# Reading a nanobody interface on ribosomal protein bL17

The surface this nanobody covers on bacterial large ribosomal subunit protein bL17 consists of a short loop and the helices around it. It offers a mix of aromatic rings, polar side chains and backbone groups available for hydrogen bonding.

Target sequence: MRHKNGYRKLGRTSSHRAALLKNLTIAIVKNGKIETTLEKAKELRSYVEKLITRARKGDFNAHKFVFAALQDKEATNMLVNEVAPKFATKNGGYTRIIKTRTRRGDAAEMAYIELINE

Starting nanobody sequence: EVQLLESGGGEVQPGGSLRLSCAASGFTFSNYFMSWYRQAPGKQREWVSTIASTGSTLYAESVKGRFTISRDNAKNTLYLQMSSLRAEDTAVYYCAKVYYFGGGESIEDDSYWGQGTLVTVKP

Co-folded model of the target and the binder:
């Protein structure tokens, strides 16, 4: 008799994912790129590009949204005033994922995720 | 470095109009939100208006409908068109580069300020 892998509670998983995504986004904004697992890079791309799309609209609610998401003064300033304006005329495609290698130990697929348009 | 030079202040009768200008240099003006603040004698500096890098505007309730903030990104210049002026509008008006818009009306030590231009509304 097989045990089913049941549904995981979304709230607990979402809380941990939100904190992780925030910290990785801050790192991308401050450094331009980071290395992480391919799965995290894909999720992070969606998250970062949503923030940039909101920030590039250039209204006050967009700025409030970014600060609420990042809770980091420096990262918010860099995203809003430096990063997002570079993409003011673009329709997505603000980041790039570059597969690097398979990590030893757990065989995780690794990738860079980086801001583009420099 | 960052320089903000306000001008256009002066004396005006109640109900009159003035246009303030702020010439900006030393940073990429078009990327930043810009604000006007004012400080009446014996009072704390208060926020007047902010204009987003893309042109969206926000006003203090006390000036809504009377003041218009605008910017010319090609000239690196911020403007405040003031109309229907009242005695309570008498103050030194300051141009400010908004370094961070997480707390809107809060003044941060890392915000950059001009020297101000005096507006006096006379009887």
């Amino acid at each position: 008799m097989r045990h089913k892998n049941g549904y995981r509670k979304l709230g607990r998983t979402s809380s941990h994912r939100a904190a992780l995504l925030k910290n990785l986004t801050i790192a991308i904004v401050k450094n331009g790129k980071i290395e992480t697992t391919l799965e995290k890079a894909k999720e992070l791309r969606s998250y970062v590009e949503k923030l940039i799309t909101r920030a590039r609209k250039g209204d006050f609610n967009a700025h409030k949204f970014v600060f609420a998401a990042l809770q980091d003064k420096e990262a918010t300033n860099m995203l809003v005033n430096e990063v997002a304006p570079k993409f003011a005329t673009k329709n997505g495609g603000y980041t790039r994922i570059i597969k690097t290698r398979t990590r030893r130990g757990d065989a995780a697929e690794m990738a860079y995720i980086e801001l583009i348009n420099e | 470095e960052v320089q903000l030079l306000e001008s256009g202040g002066g004396e005006v009768q109640p109900g009159g109009s003035l246009r303030l200008s702020c010439a900006a240099s030393g940073f990429t003006f078009s990327n930043y939100f810009m604000s006007w603040y004012r400080q009446a004698p014996g009072k704390q500096r208060e926020w007047v208006s902010t204009i987003a890098s893309t042109g969206s505007t926000l006003y203090a309730e006390s000036v809504k409908g009377r003041f218009t903030i605008s910017r010319d990104n090609a000239k690196n210049t911020l403007y405040l068109q003031m109309s229907s002026l009242r005695a309570e509008d008498t103050a030194v008006y300051y141009c400010a580069k908004v370094y961070y818009f997480g707390g809107g009306e809060s003044i941060e030590d890392d915000s950059y300020w001009g020297q101000g231009t005096l507006v006096t509304v006379k009887p």

Every structure and every effect on binding described here comes from computation, not experiment. Residues are numbered sequentially along each chain, without an antibody numbering scheme. Each step makes one swap in the incumbent, the best design so far, and is judged against it.

In the starting model, all three of the nanobody's binding loops reach the target. CDR1 spans the target loop at G58, D59 and F60 and the helix carrying N81. CDR2 gathers around target F60, while CDR3 extends toward target F67, K73 and N77.

## CDR2 and the target loop

How does T54S change predicted binding to the target? It boosts it, and this variant becomes the incumbent. Binder T54 rests against target G58 and hydrogen-bonds to its backbone. Serine keeps both interactions, adds a backbone-to-backbone hydrogen bond with G58 and touches target D59. Shedding threonine's methyl group may let the two loops settle together differently, though the contacts alone do not establish the cause.

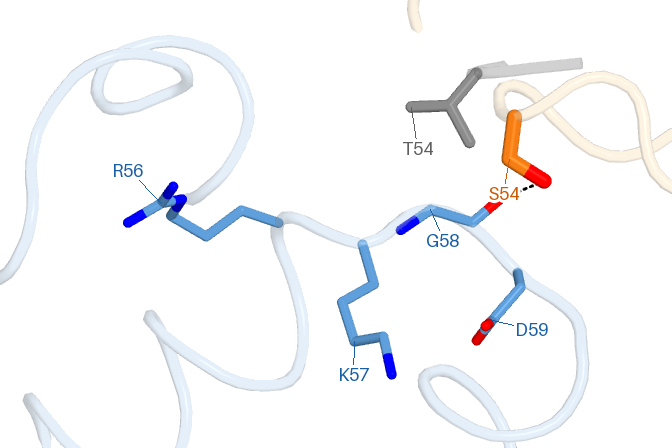
T54S is shown beside target G58 and D59, with the old side chain in gray, the new one in orange and target residues in blue. Only one of the repeated predictions is pictured each time, with dashes for its possible hydrogen bonds; the discussion ignores those that don't recur across predictions.

Can S54V be regarded as beneficial for engaging the target? No, it is predicted to be inconsequential, and serine stays. Valine still lies against target G58 and D59 but gives up the hydrogen bonding to G58. Nonpolar contact may make up the difference, or those bonds may matter less than they appear to. The contacts do not explain why valine matches serine when threonine falls short.

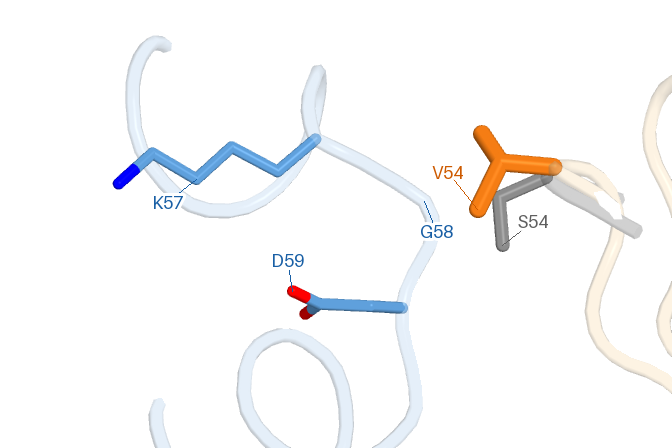
S54V is shown with target K57, G58 and D59.

## CDR1 and CDR3 along the helices

Would N31D help or hurt the interaction? It would hurt badly, according to the model. Binder N31, in CDR1, hydrogen-bonds to the backbone of target N81 and leans on P85. With aspartate, the nanobody cannot be placed reliably, so there are no new contacts to read. The two side chains are nearly the same shape, which suggests that the trouble is a negative charge close to the target's backbone oxygens.

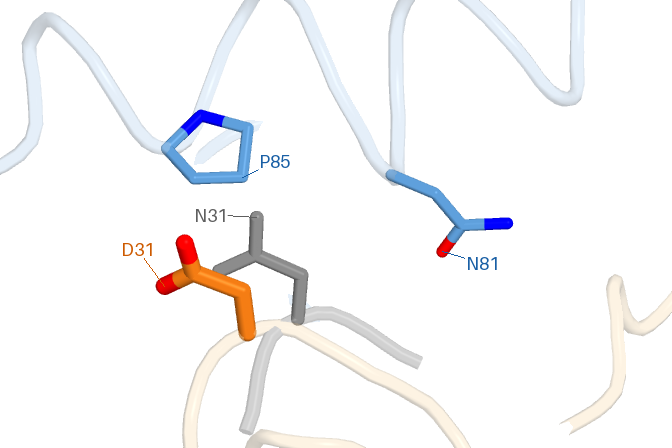
N31D is shown with target N81 and P85.

If the incumbent acquires Y100R, which way does predicted binding move? Downward, most likely. Binder Y100, in CDR3, lies against target F67 and K73, and the arginine variant has no dependable binding geometry. A tyrosine ring suits both a phenylalanine and the hydrocarbon stem of a lysine. Arginine removes that ring and may bring its positive charge uncomfortably near that of K73.

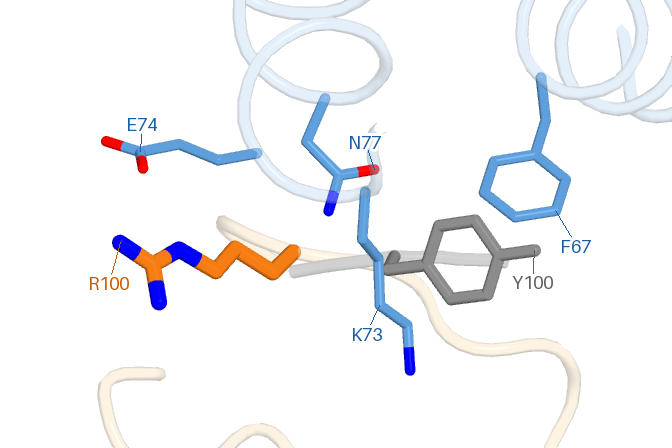
Y100R is shown with target F67, K73, E74 and N77.

## Around target F60 and out to the rim

Would S56W be a gain or a loss for binding? A large predicted loss. Binder S56 is one of several CDR2 residues nestled against target F60, and with tryptophan there the model finds no convincing arrangement. An extra ring might seem a natural partner for phenylalanine, but the space that serine occupies probably cannot take so much bulk.

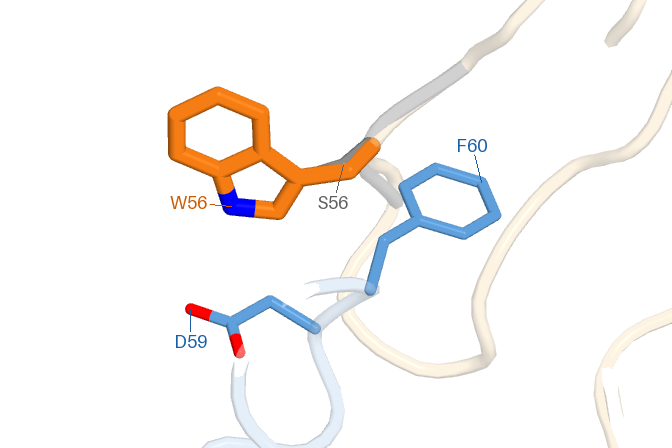
S56W is shown near target D59 and F60, with the variant laid onto the earlier design's pose.

Relative to the incumbent, is the E108Y variant a tighter or a looser binder? Neither: its predicted affinity is about the same, so glutamate stays. At this stage, neither side chain at this CDR3 position makes a lasting contact with the target. That probably explains why trading a charge for a ring matters so little.

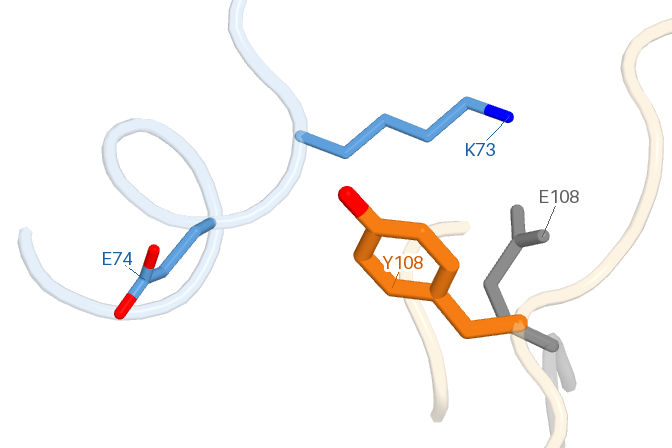
E108Y is shown with target K73 and E74.

What does F33V do to modelled binding? It erodes it severely. Binder F33, in CDR1, spreads its ring across target G58, D59, F60 and H63. The valine variant has no trustworthy placement on the target. Valine is also hydrophobic, but it is short and branched, and presumably cannot cover the same stretch of loop and helix.

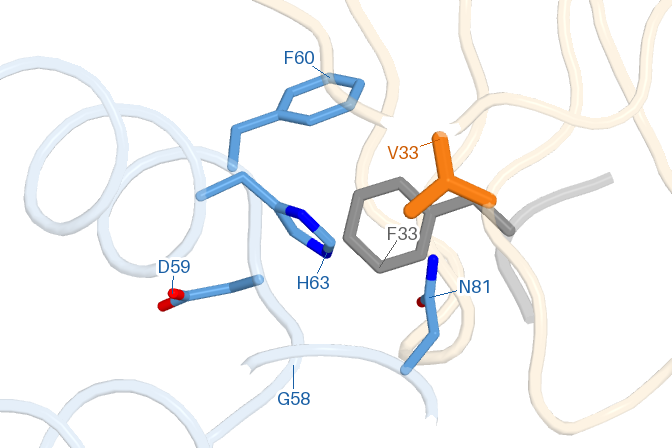
F33V is shown with target G58, D59, F60 and H63.

Can T57F be counted as beneficial? No, it makes little computed difference and is not kept. Binder T57, in CDR2, only grazes target F60, and phenylalanine does no more. Elsewhere, CDR3 trades partners: binder Y100 leaves target F67 and K73 for F60, while binder F101 leaves target F60 for K73. The rearrangement brings no evident net advantage.

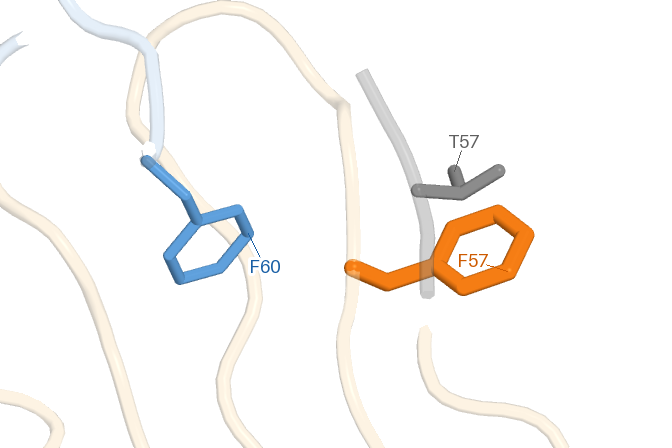
T57F is shown with target F60.

Would N31V help or hurt the interaction? Neither, really, in the prediction, and asparagine stays. Valine keeps the contact with target P85 but loses the hydrogen bond to the N81 backbone, and binder F101 slips away from target H63. That hydrogen bond therefore looks dispensable. This strengthens the inference that aspartate fares poorly here because of its charge.

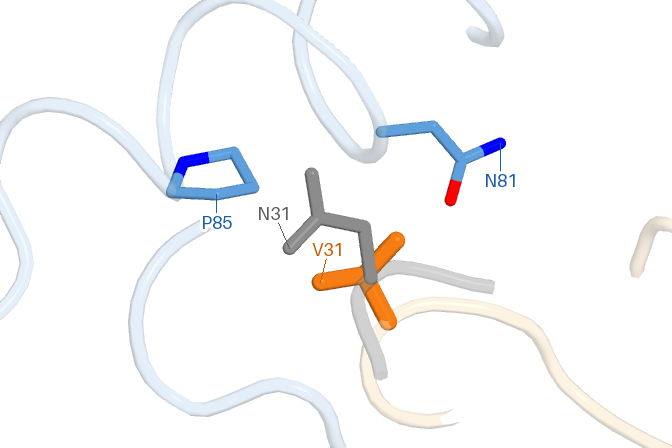
N31V is shown with target N81 and P85.

Supposing the incumbent takes on T50N, where is binding expected to go? Steeply downward. Binder T50, in CDR2, sits against target F60, and with asparagine the modelled complex becomes uncertain. Threonine can offer the ring a compact shape and a methyl group, whereas asparagine's polar amide is probably a poorer neighbor.

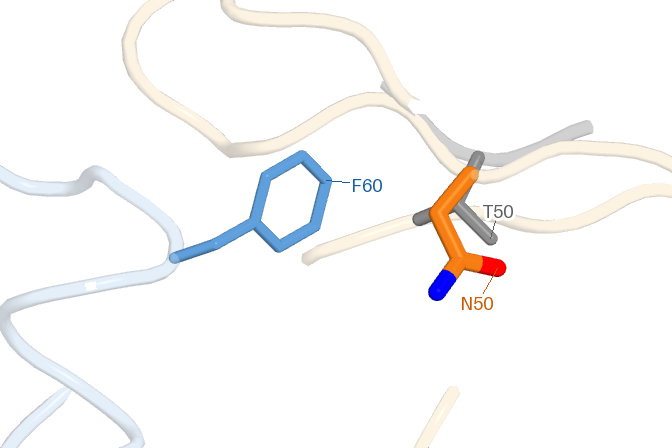
T50N is shown with target F60.

Would T50W be a gain or a loss? A heavy loss, by computation. Threonine's contact with target F60 again gives way to a complex too uncertain to interpret. Tryptophan has ample nonpolar surface, so polarity alone cannot account for both results at this position. Together they suggest a snug space that is sensitive to size and shape.

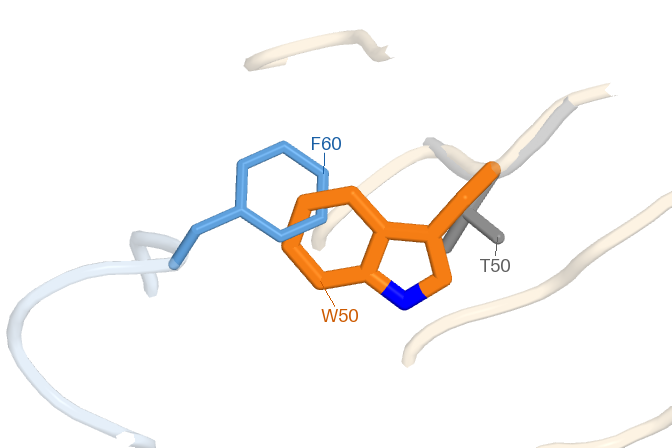
T50W is shown beside target F60, with the variant superimposed on the earlier design's pose.

## Between the target loop and the N81 helix

Compared with the incumbent, does the S53R variant bind more tightly or more loosely? More tightly, the model predicts, and it becomes the incumbent, now carrying S53R+T54S. Binder S53, in CDR2, simply hydrogen-bonds to the backbone of target G58. Arginine reaches the backbones of target A55 and V80 with hydrogen bonds and lies along G58 and P85, while its own backbone bonds to that of G58.

The likely advantage is reach, since arginine carries hydrogen-bond donors on a long stem and can link separate parts of the target without needing an acidic partner. Other contacts shift too. Binder F33 picks up target V80, and binder S54 no longer rests against G58. Binder Y100 moves from target F67 and K73 to F60 and gains a backbone hydrogen bond to H63.

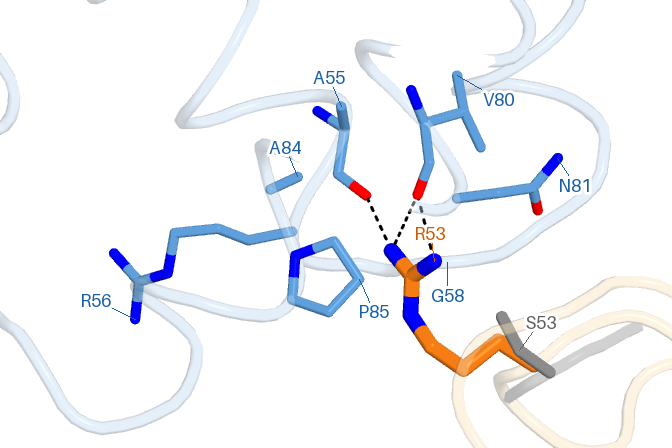
S53R is shown with target A55, G58, V80 and P85.

How does F33K alter predicted binding? It erodes it sharply. In the incumbent, binder F33 touches target G58, D59, F60, H63 and V80, and its backbone hydrogen-bonds to N81. With lysine, no reliable complex emerges. Lysine has the length that valine lacks, but it is flexible and charged, so both results point toward a need for a broad, flat, nonpolar side chain.

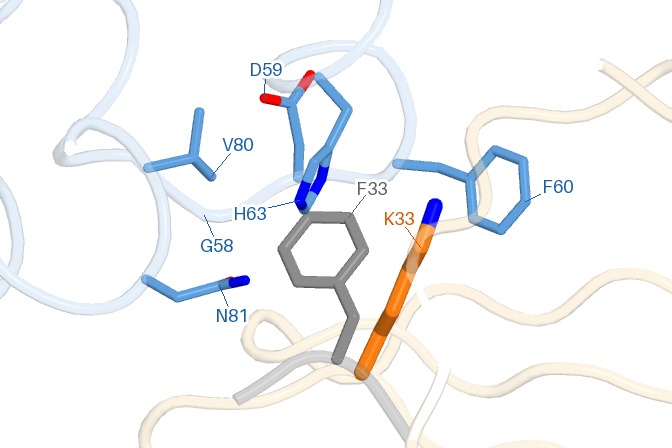
F33K is shown with target G58, D59, F60, H63, V80 and N81.

## CDR3 on the helical face

Can Y99V be regarded as beneficial for engaging the target? Yes, the predicted benefit is large, and the swap joins S53R+T54S in the incumbent. Binder Y99 rests against target H63 and N77. Valine keeps the N77 contact, and its backbone now hydrogen-bonds to target H63 and N81. Next door, binder Y100 leaves target F60 and returns to F67 and K73.

Binder N31 also regains its hydrogen bond to the target N81 backbone, while binder F33 and S54 lose touch with target V80 and D59, respectively. A plausible reading is that the bulky tyrosine holds CDR3 away from the helices, and that a smaller side chain lets the main chain approach its polar partners.

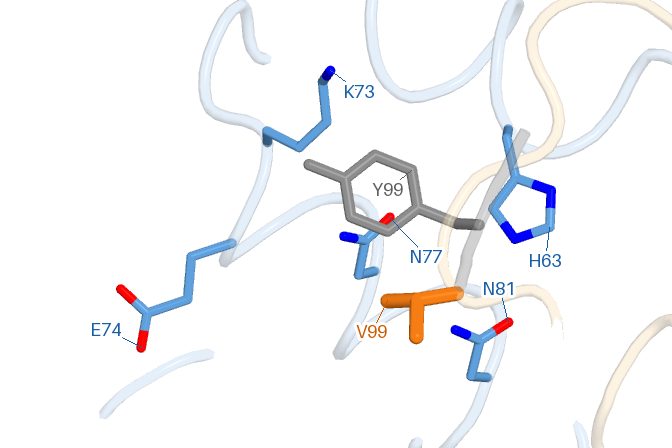
Y99V is shown with target H63, N77 and N81.

Would Y100N help or hurt? It is predicted to hurt a great deal. Binder Y100 now contacts target H63, F67, K73, T76 and N77, of which asparagine retains only K73. The backbone hydrogen bonds from binder V99 to target H63 and N81 vanish too, suggesting that the ring helps hold its neighbor in place.

Gains elsewhere do not compensate: binder F33 touches target V80, binder S54 touches target D59, and binder R53 bonds to the backbone of target R56. As with arginine at position 100, losing the aromatic ring appears costly.

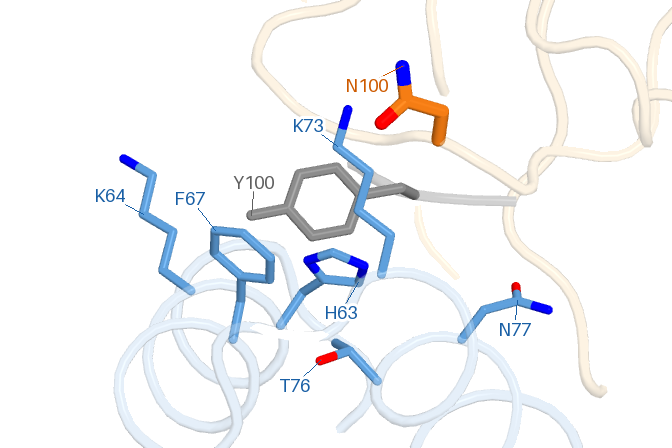
Y100N is shown with target H63, F67, K73, T76 and N77.

## The edge of CDR2

If the incumbent acquires T57I, which way does computed binding move? Probably nowhere, and threonine stays. Like threonine and phenylalanine, isoleucine at binder position 57 only brushes target F60. The position seems too peripheral for added hydrophobic surface to pay off.

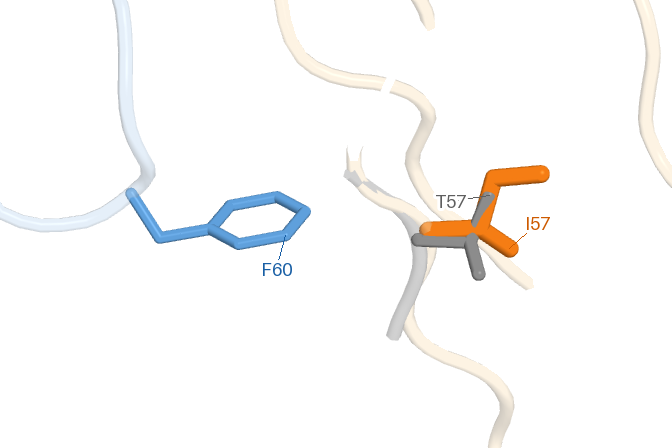
T57I is shown with target F60.

## The interface as a whole

The best design of the series carries S53R+T54S+Y99V. It is predicted to bind far better than the starting nanobody, and its interface is modelled with confidence.

Final nanobody sequence: EVQLLESGGGEVQPGGSLRLSCAASGFTFSNYFMSWYRQAPGKQREWVSTIARSGSTLYAESVKGRFTISRDNAKNTLYLQMSSLRAEDTAVYYCAKVVYFGGGESIEDDSYWGQGTLVTVKP

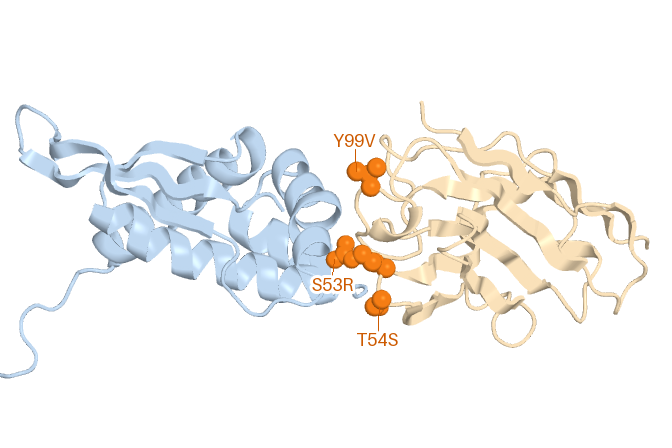
The whole final complex is shown with the target in pale blue, the binder in pale orange and the side chains changed by S53R+T54S+Y99V as orange spheres.

The predictions favor a binder built around two aromatic side chains: F33 across the target loop and H63, and Y100 on the helical patch around target F67 and K73. Every replacement tried at either position lacks a ring and fares worse, though other aromatics are untested. At binder position 99 they favor a compact valine, with the backbone bonding to target H63 and N81. In CDR2 they favor a long hydrogen-bond donor, arginine, at 53, and serine over threonine at 54, where valine does about as well as serine.

Beside target F60, the models prefer the small binder residues T50 and S56. The swaps to avoid are tryptophan at either position, asparagine at 50 and, over in CDR1, negatively charged aspartate at 31, where neutral asparagine and valine both serve. Binder position 57 tolerates both swaps tried. Position 108 also appears tolerant, but it is tested only in an earlier design, and in the final model binder E108 forms a salt bridge with target K73.